Q: The target is a DUF2922 domain-containing protein from Staphylococcus.

Its sequence: MNTKTLEITFSDASQKNIKLSLPKLDTSITKELVETQANKIVQLNILDSKGGDIQKAVGAQLIDKSVTVLF

The starting nanobody, numbered sequentially along its chain: QVQLQESGGGLVQPGGSLRLSCAASGFTVRDYSMSWVRQAPGEGREWVSSINGRYNRPYYDDSVKGRFTIARDNVKNTLYLLMDSLKSDDTAVYYCTTFMPEGSDYSPIAVWGQGTQVTVSS

Computed backbone of the complex, before any changes:
């Protein structure tokens, strides 16, 4: 059973990193899609942060987790 | 427990109107930015509208500007999408969503409702 999570890291106005998790994604994630959506999140100011408005996306990673039950 | 539940969808003729509701529990809608996203059959999810929690500022996709209005009722803890001048292209499942902290204020996660169907057809 595979579950993919997209993590996008943003910086806020206090220079702190905010790591947004988007779990349970399908397999159709490309770099270009992620960059476009991350920039939209910044432009729309829809990710709230205690350190002020988010300013830019600084990284992204796709995490693919597999679980094997041993007992 | 954070939950979002959409309602208010239905079948309507072109030019018609609907009001969607997103009842929130486990958090206060006033404190968070919230969004409406829609998905037509066989298509990806498309952002429709957002309201910034801190500044109370609405944003709209160009395809819905002038026809849709996002609003929230802090007493009922509910987000609304008022849809006027509906077109067949607006047919979709509509979801509300927000980004919630998970353990840390710096580790938010996307939270979605189950969606409400809007069908615009003559």
């Amino acid at each position: 059973m595979n579950t993919k999570t997209l993590e996008i890291t943003f910086s806020d106005a206090s220079q702190k990193n905010i790591k947004l998790s988007l779990p349970k994604l399908d397999t159709s994630i490309t770099k270009e899609l992620v960059e476009t959506q991350a920039n939209k999140i910044v432009q729309l100011n829809i990710l709230d942060s205690k350190g002020g408005d988010i300013q830019k996306a600084v990284g992204a990673q796709l995490i693919d987790k597999s679980v094997t039950v041993l007992f | 427990q954070v939950q979002l539940q959409e309602s208010g969808g239905g079948l309507v003729q072109p030019g018609g109107s609907l009001r969607l509701s997103c009842a929130a529990s486990g958090f206060t809608v006033r404190d968070y930015s919230m969004s409406w996203v829609r998905q037509a059959p066989g298509e990806g999810r498309e952002w429709v509208s957002s309201i910034n929690g801190r500044y109370n500022r609405p944003y709209y996709d160009d395809s819905v500007k002038g026809r849709f209005t996002i609003a929230r009722d802090n007493v009922k803890n509910t987000l609304y999408l008022l849809m006027d001048s509906l077109k067949s292209d607006d047919t979709a499942v509509y979801y509300c969503t927000t980004f919630m902290p998970e353990g840390s204020d710096y580790s938010p996660i996307a939270v979605w409702g189950q969606g409400t169907q809007v069908t615009v057809s003559s």

All structures and outcomes here are computed predictions, not measurements.

The first design makes the nanobody replacements G53A and S107Y. G53 in CDR2 has no steady target contact, and S107 in CDR3 grazes target K19. If these are the only differences, does binding stay the same?

A: Yes, it is predicted to stay about the same, so the starting nanobody remains the baseline. Y107 rests against target K19 to no evident benefit, and A53 finds no partner.

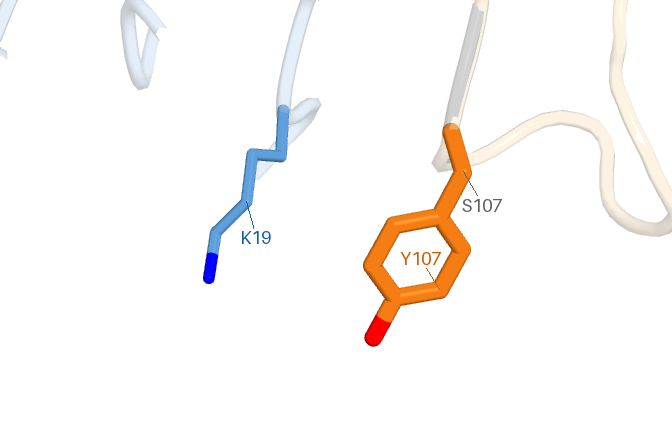
S107Y beside target K19, with the old side chain gray, the new one orange and target residues blue. The close-ups each come from a single predicted structure, whose polar contacts are dashed; some don't hold up in repeat predictions, and the text doesn't count them.

Q: S35 in CDR1 brushes target I46, and I109 in CDR3 lies against target S21 and P23. With S35W and I109L, is binding tightened or loosened?

A: Loosened, by the look of the prediction, and the nanobody has no reliable placement on the target. Tryptophan may be too bulky for the serine's space, but either replacement could be responsible.

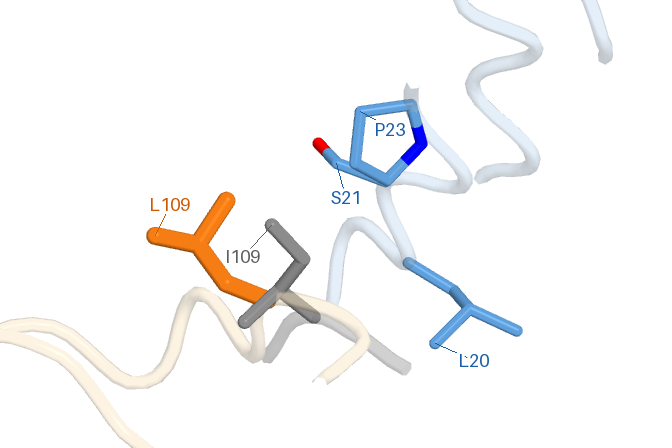
I109L with target L20, S21 and P23.

Q: Y106 in CDR3 leans on target K16 and I18, and its backbone hydrogen-bonds to that of target K19. What is the expected outcome of Y106D?

A: Binding is likely impaired relative to the baseline, and no dependable arrangement of the complex emerges. A short, charged aspartate probably cannot cover target I18 as the ring does.

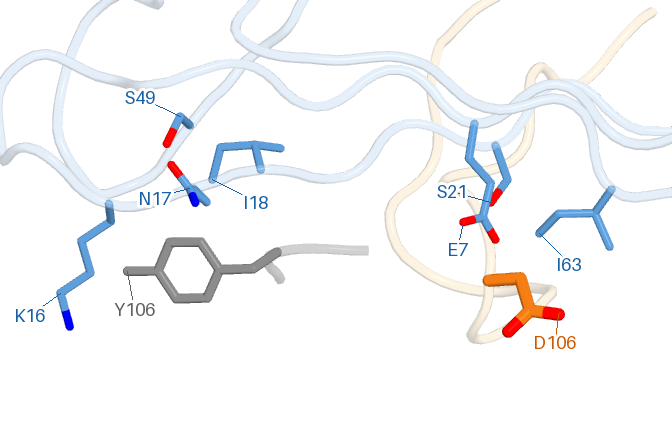
Y106D laid onto the baseline's pose, near target residues including K16, N17 and I18.

Q: Y106E puts a longer acid in place of that same ring. Would binding stay the same?

A: No, it is predicted to decrease, again without a clear binding position. Neither acid substitutes for tyrosine despite the target lysines nearby, which suggests that packing matters more here than opposite charge.

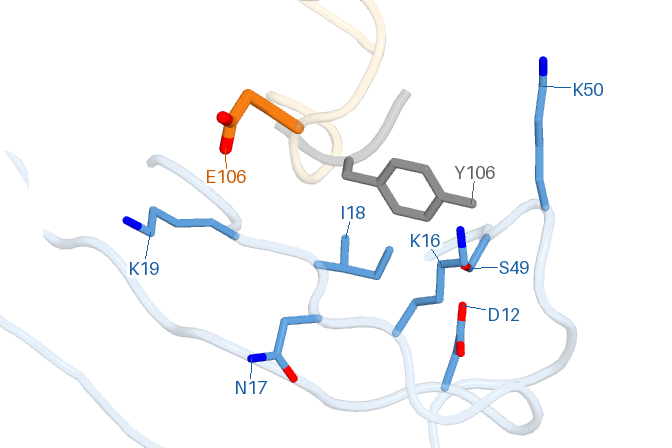
Y106E laid onto the baseline's pose, near target residues including K16, I18 and K19.

Q: P108 in CDR3 touches target I18, K19, L20 and L47, and shares a backbone hydrogen bond with target S21. Does P108F tighten or loosen binding?

A: It tightens predicted binding greatly, and this design becomes the baseline. F108 packs against target I18, L20, L47 and D48, and its backbone now pairs with target K19 as well as S21. The nanobody's F99 also gains contact with target I41.

Proline lacks a backbone NH, so replacing it plausibly lets CDR3 pair more fully with the target strand, while the larger ring may fill the hydrophobic patch better.

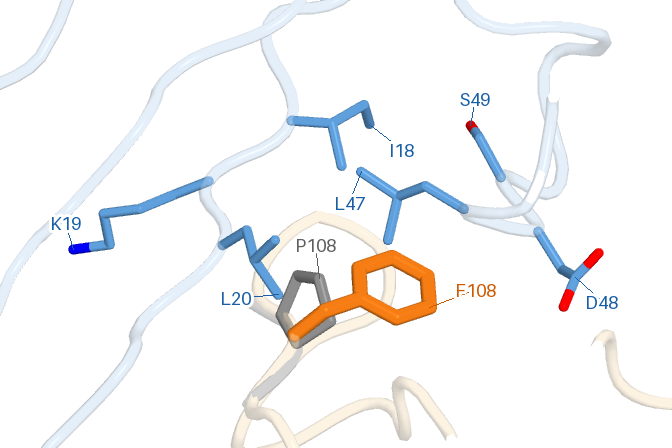
P108F among target I18, K19, L20, L47, D48 and S49.

Q: In CDR3, M100 has no lasting target contact, and S107 still only grazes target K19. What is expected of M100I together with S107Y?

A: Predicted binding improves, and both replacements join P108F in the baseline. Y107 lies against target K19 and S21 and hydrogen-bonds to S21, while the nanobody's I109 loses its packing on that serine. I100 stays off the target.

The tyrosine's contacts are a tempting explanation, but S107Y brings no clear gain alongside G53A in the starting nanobody, and neither replacement is isolated here.

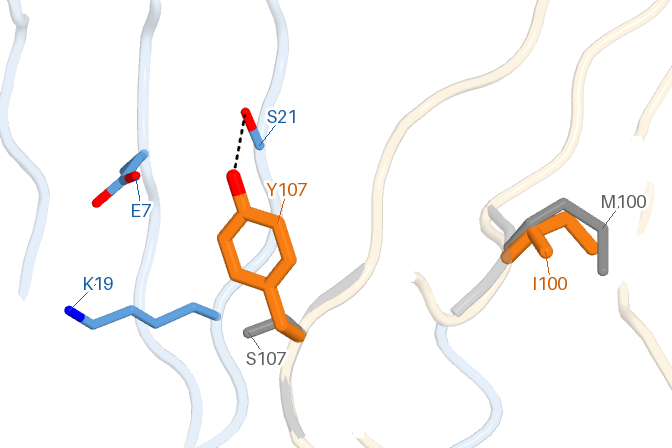
S107Y and M100I, with target E7, K19 and S21.

Q: E102 in CDR3 makes no steady contact with the target. If E102I is the only difference from the baseline, does binding stay the same?

A: Yes, roughly, in the prediction, so E102 stays. Isoleucine does not engage the target either, which probably explains why losing the charge matters little.

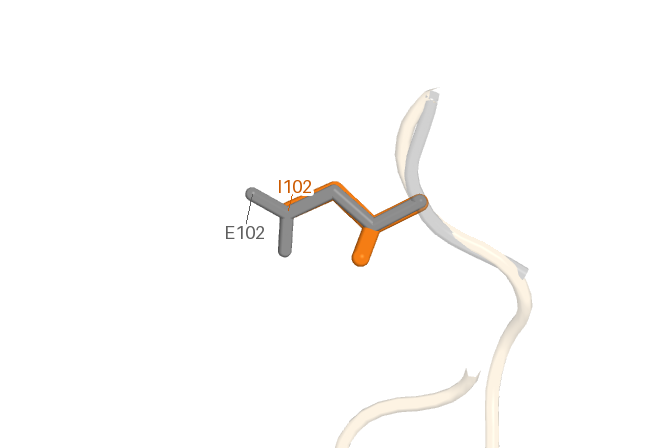
E102I, with no target residue close enough to draw.

Q: S50 in CDR2 only just reaches target L44 and I46. With S50L, is binding tightened or loosened?

A: Much loosened, going by the prediction. Yet L50 packs against both residues, the nanobody's W47 gains contact with target I46, and its S33 hydrogen-bonds to that residue's backbone. These added contacts do not explain the loss, though leucine may crowd a space suited to a small side chain.

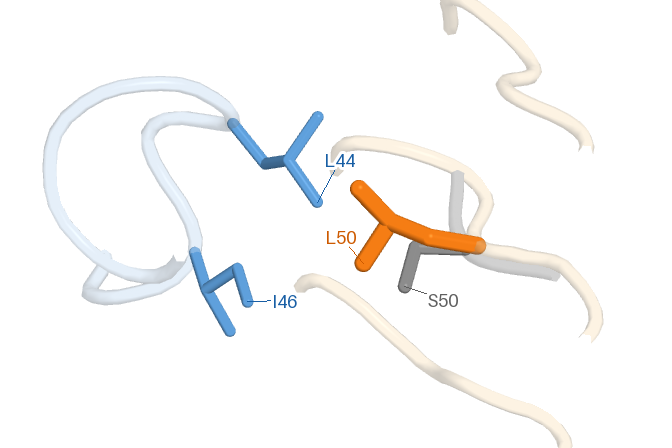
S50L beside target L44 and I46.

Q: P58 in CDR2 has no consistent partner on the target. What is the expected outcome of P58A?

A: Binding is likely comparable to the baseline, which keeps P58. Alanine also stays off the target, and proline's rigidity seems unnecessary here.

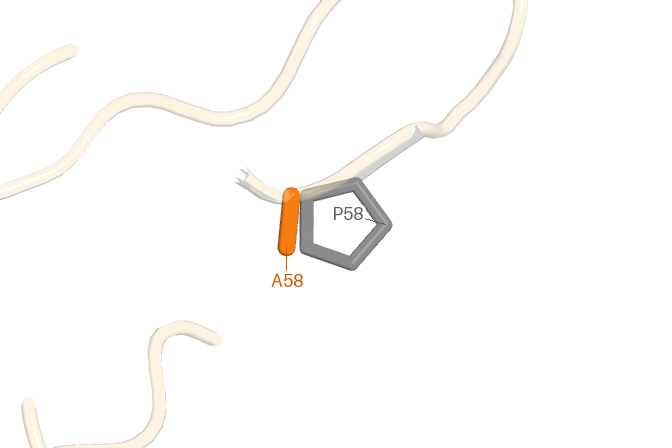
P58A, with no target residue near enough to show.

Q: In the current baseline, G53 in CDR2 brushes target D48. Would G53A alone leave binding the same?

A: Yes, predicted binding is about the same, and glycine is kept. A53 touches target D48 just as lightly. The nanobody's N52 gains a hydrogen bond to the backbone of target L44, while its F108 loses contact with target L20, shifts that may offset each other.

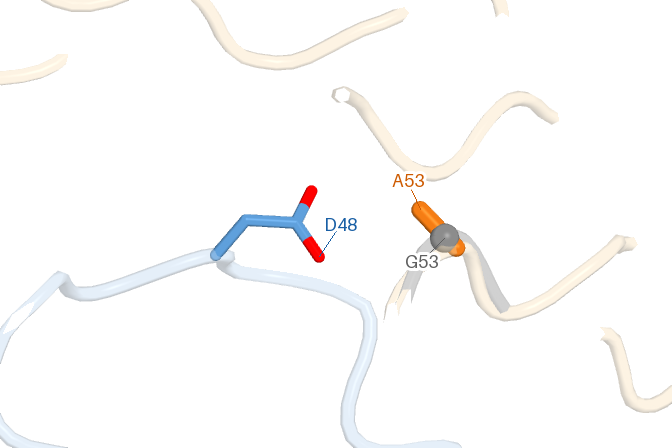
G53A next to target D48.

Q: S35E replaces the CDR1 serine that grazes target I46. Is binding tightened or loosened?

A: Sharply loosened, as modelled. E35 presses against target I46, and the nanobody's N52 gains a hydrogen bond to the backbone of target L44, but its F99 loses target I41. Burying a charge beside isoleucine is probably costly. Size may matter too, which would fit the design containing S35W.

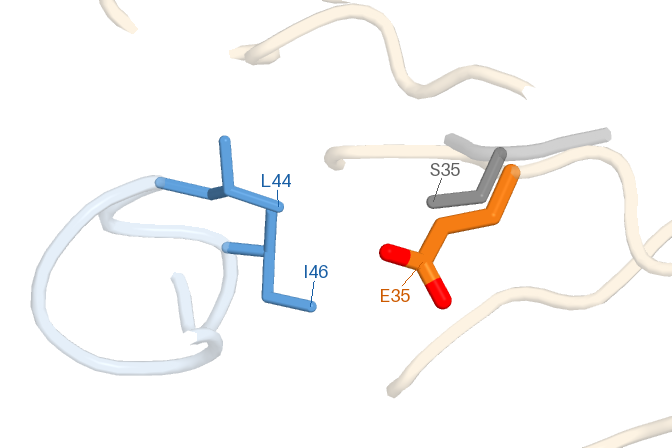
S35E with target L44 and I46.

Q: Y55 in CDR2 packs against and hydrogen-bonds to target D53. Y107 in CDR3 touches target K19 and S21, with a hydrogen bond to the latter. What is expected of Y55H with Y107W?

A: Predicted binding is impaired relative to the baseline. H55 has no steady hold on the target, and W107 lies against target E7 and K19, without the bond to S21. Losing the tyrosines' hydrogen bonds is a plausible cause, but the two effects cannot be separated.

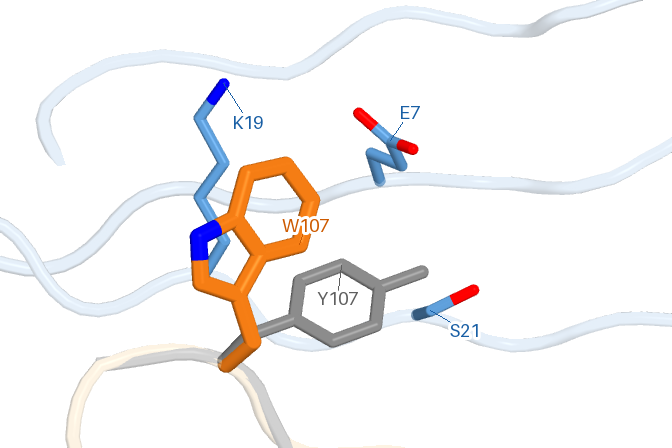
Y107W near target E7, K19 and S21.

Q: Y32 in CDR1 skims target D48, and Y59 in CDR2 rests on target L44. If Y32F and Y59F are the only differences, does binding stay the same?

A: Yes, it is computed to be about the same, and the baseline stands. Both phenylalanines keep the earlier contacts, so these hydroxyl groups appear dispensable.

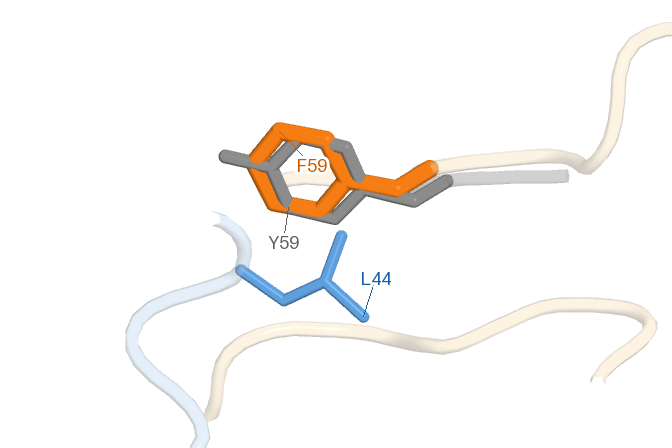
Y59F beside target L44.

Q: S33 in CDR1 sits against target I46 and hydrogen-bonds to target D48 through both backbone and side chain. Does S33Y tighten or loosen binding?

A: It loosens predicted binding severely, leaving no trustworthy placement of the nanobody. Serine holds its hydroxyl close to the backbone. Tyrosine's lies much farther out, so it probably misses target D48 while the ring crowds the loop.

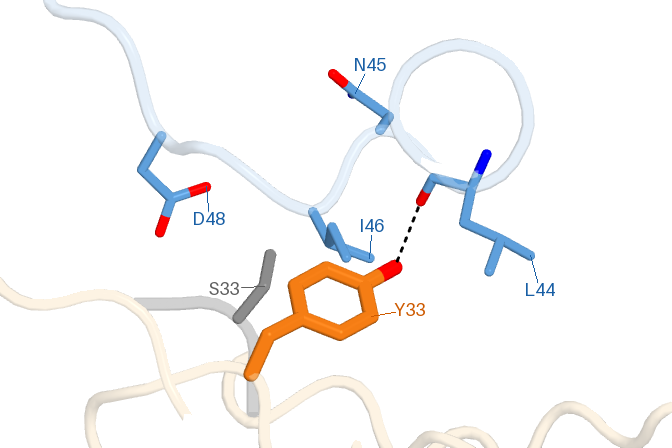
S33Y with target L44, N45, I46 and D48.

Q: R54 in CDR2 forms a salt bridge with target D53 and hydrogen-bonds to the backbone of target S49. F108 in CDR3 covers target I18, L20, L47 and D48. What is the expected outcome of R54Q with F108L?

A: Binding is likely to be greatly impaired. Q54 loses the arginine's contacts. L108 keeps the backbone pairing and the hydrophobic partners but no longer reaches target D48. The nanobody's Y55 also stops packing on target D53, and its F99 on target I41. The lost charge, the smaller side chain at 108, or both could be responsible.

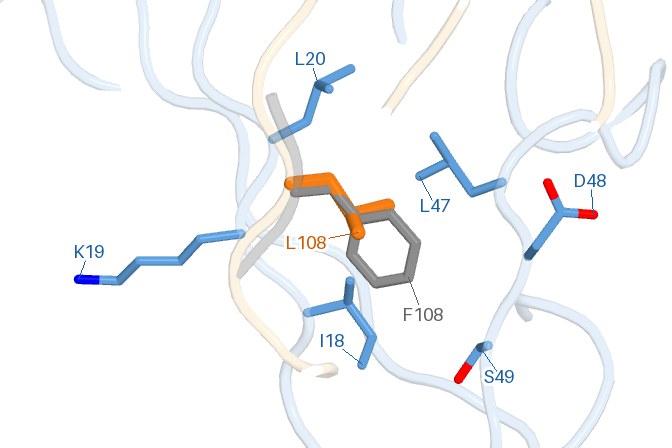
F108L among target I18, K19, L20, L47, D48 and S49.

Q: F99 in CDR3 nestles among target L20, I41, I46 and L47. Would binding stay the same with F99V alone?

A: No, it is predicted to fall steeply. V99 keeps target L20 and L47 but loses I41 and I46. Valine is hydrophobic too, but appears too short to span a patch formed by strand, helix and loop.

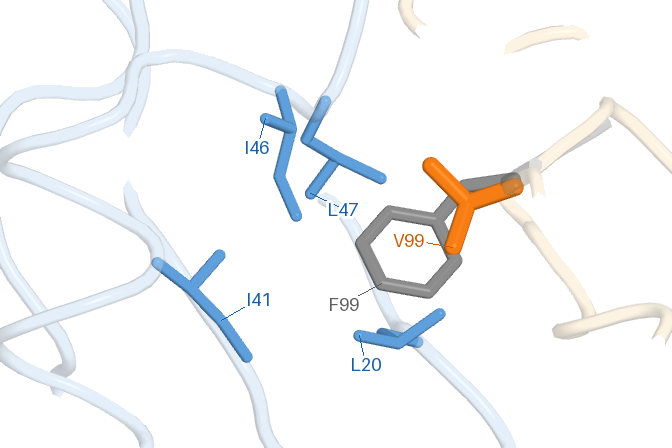
F99V with target L20, I41, I46 and L47.

Q: D105 in CDR3 lies against target K50 and forms a salt bridge with it. With D105I, is binding tightened or loosened?

A: Seemingly neither, according to the prediction, so D105 stays. I105 still touches target K50, without the salt bridge. That charge pair may add little, or packing along the lysine's hydrocarbon stem may compensate.

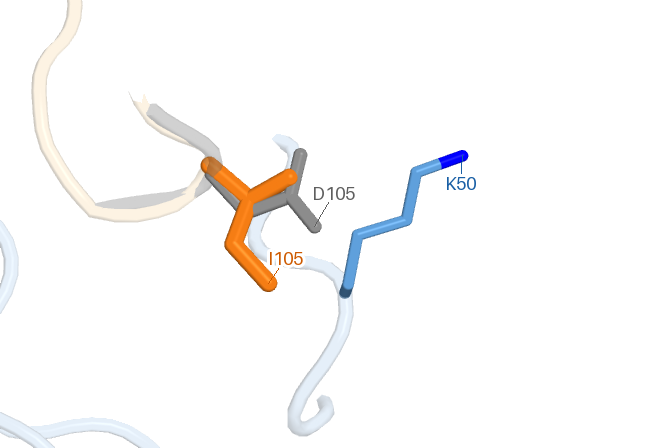
D105I next to target K50.

Q: Which design comes out best overall?

A: The one carrying M100I, S107Y and P108F. It is predicted to bind far better than the starting nanobody, with moderate confidence in the modelled interface.

Its sequence: QVQLQESGGGLVQPGGSLRLSCAASGFTVRDYSMSWVRQAPGEGREWVSSINGRYNRPYYDDSVKGRFTIARDNVKNTLYLLMDSLKSDDTAVYYCTTFIPEGSDYYFIAVWGQGTQVTVSS

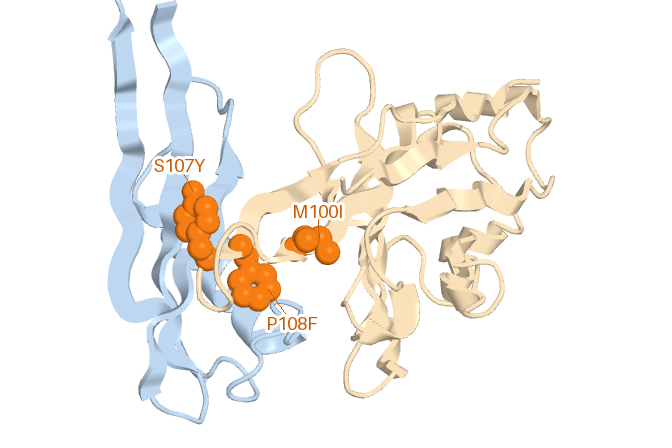
The whole final complex, with the target pale blue, the nanobody pale orange and the side chains that differ from the start as orange spheres.

Q: What does this target want from a binder?

A: The predictions favor a CDR3 that pairs its backbone with the target strand at K19 and S21, through nanobody positions 106, 108 and 110, and covers the neighboring surface with aromatic rings. Phenylalanines at 99 and 108 suit the target's hydrophobic patch of I18, L20, I41, I46 and L47, and tyrosine at 106 suits target K16 and I18. The nanobody's I100 and Y107 are favored as a pair.

Facing target L44, I46 and D48, the predictions favor small serines at nanobody positions 33, 35 and 50. They also favor keeping the nanobody's R54 and Y55 against target D53, though that evidence comes only from paired replacements. Nanobody positions 32, 53, 58, 59, 102 and 105 tolerate the replacements tried without clear gain.

The changes to avoid in the nanobody are acids at 35 or 106, a small side chain at 99, and extra bulk at those serines, even when it adds contacts.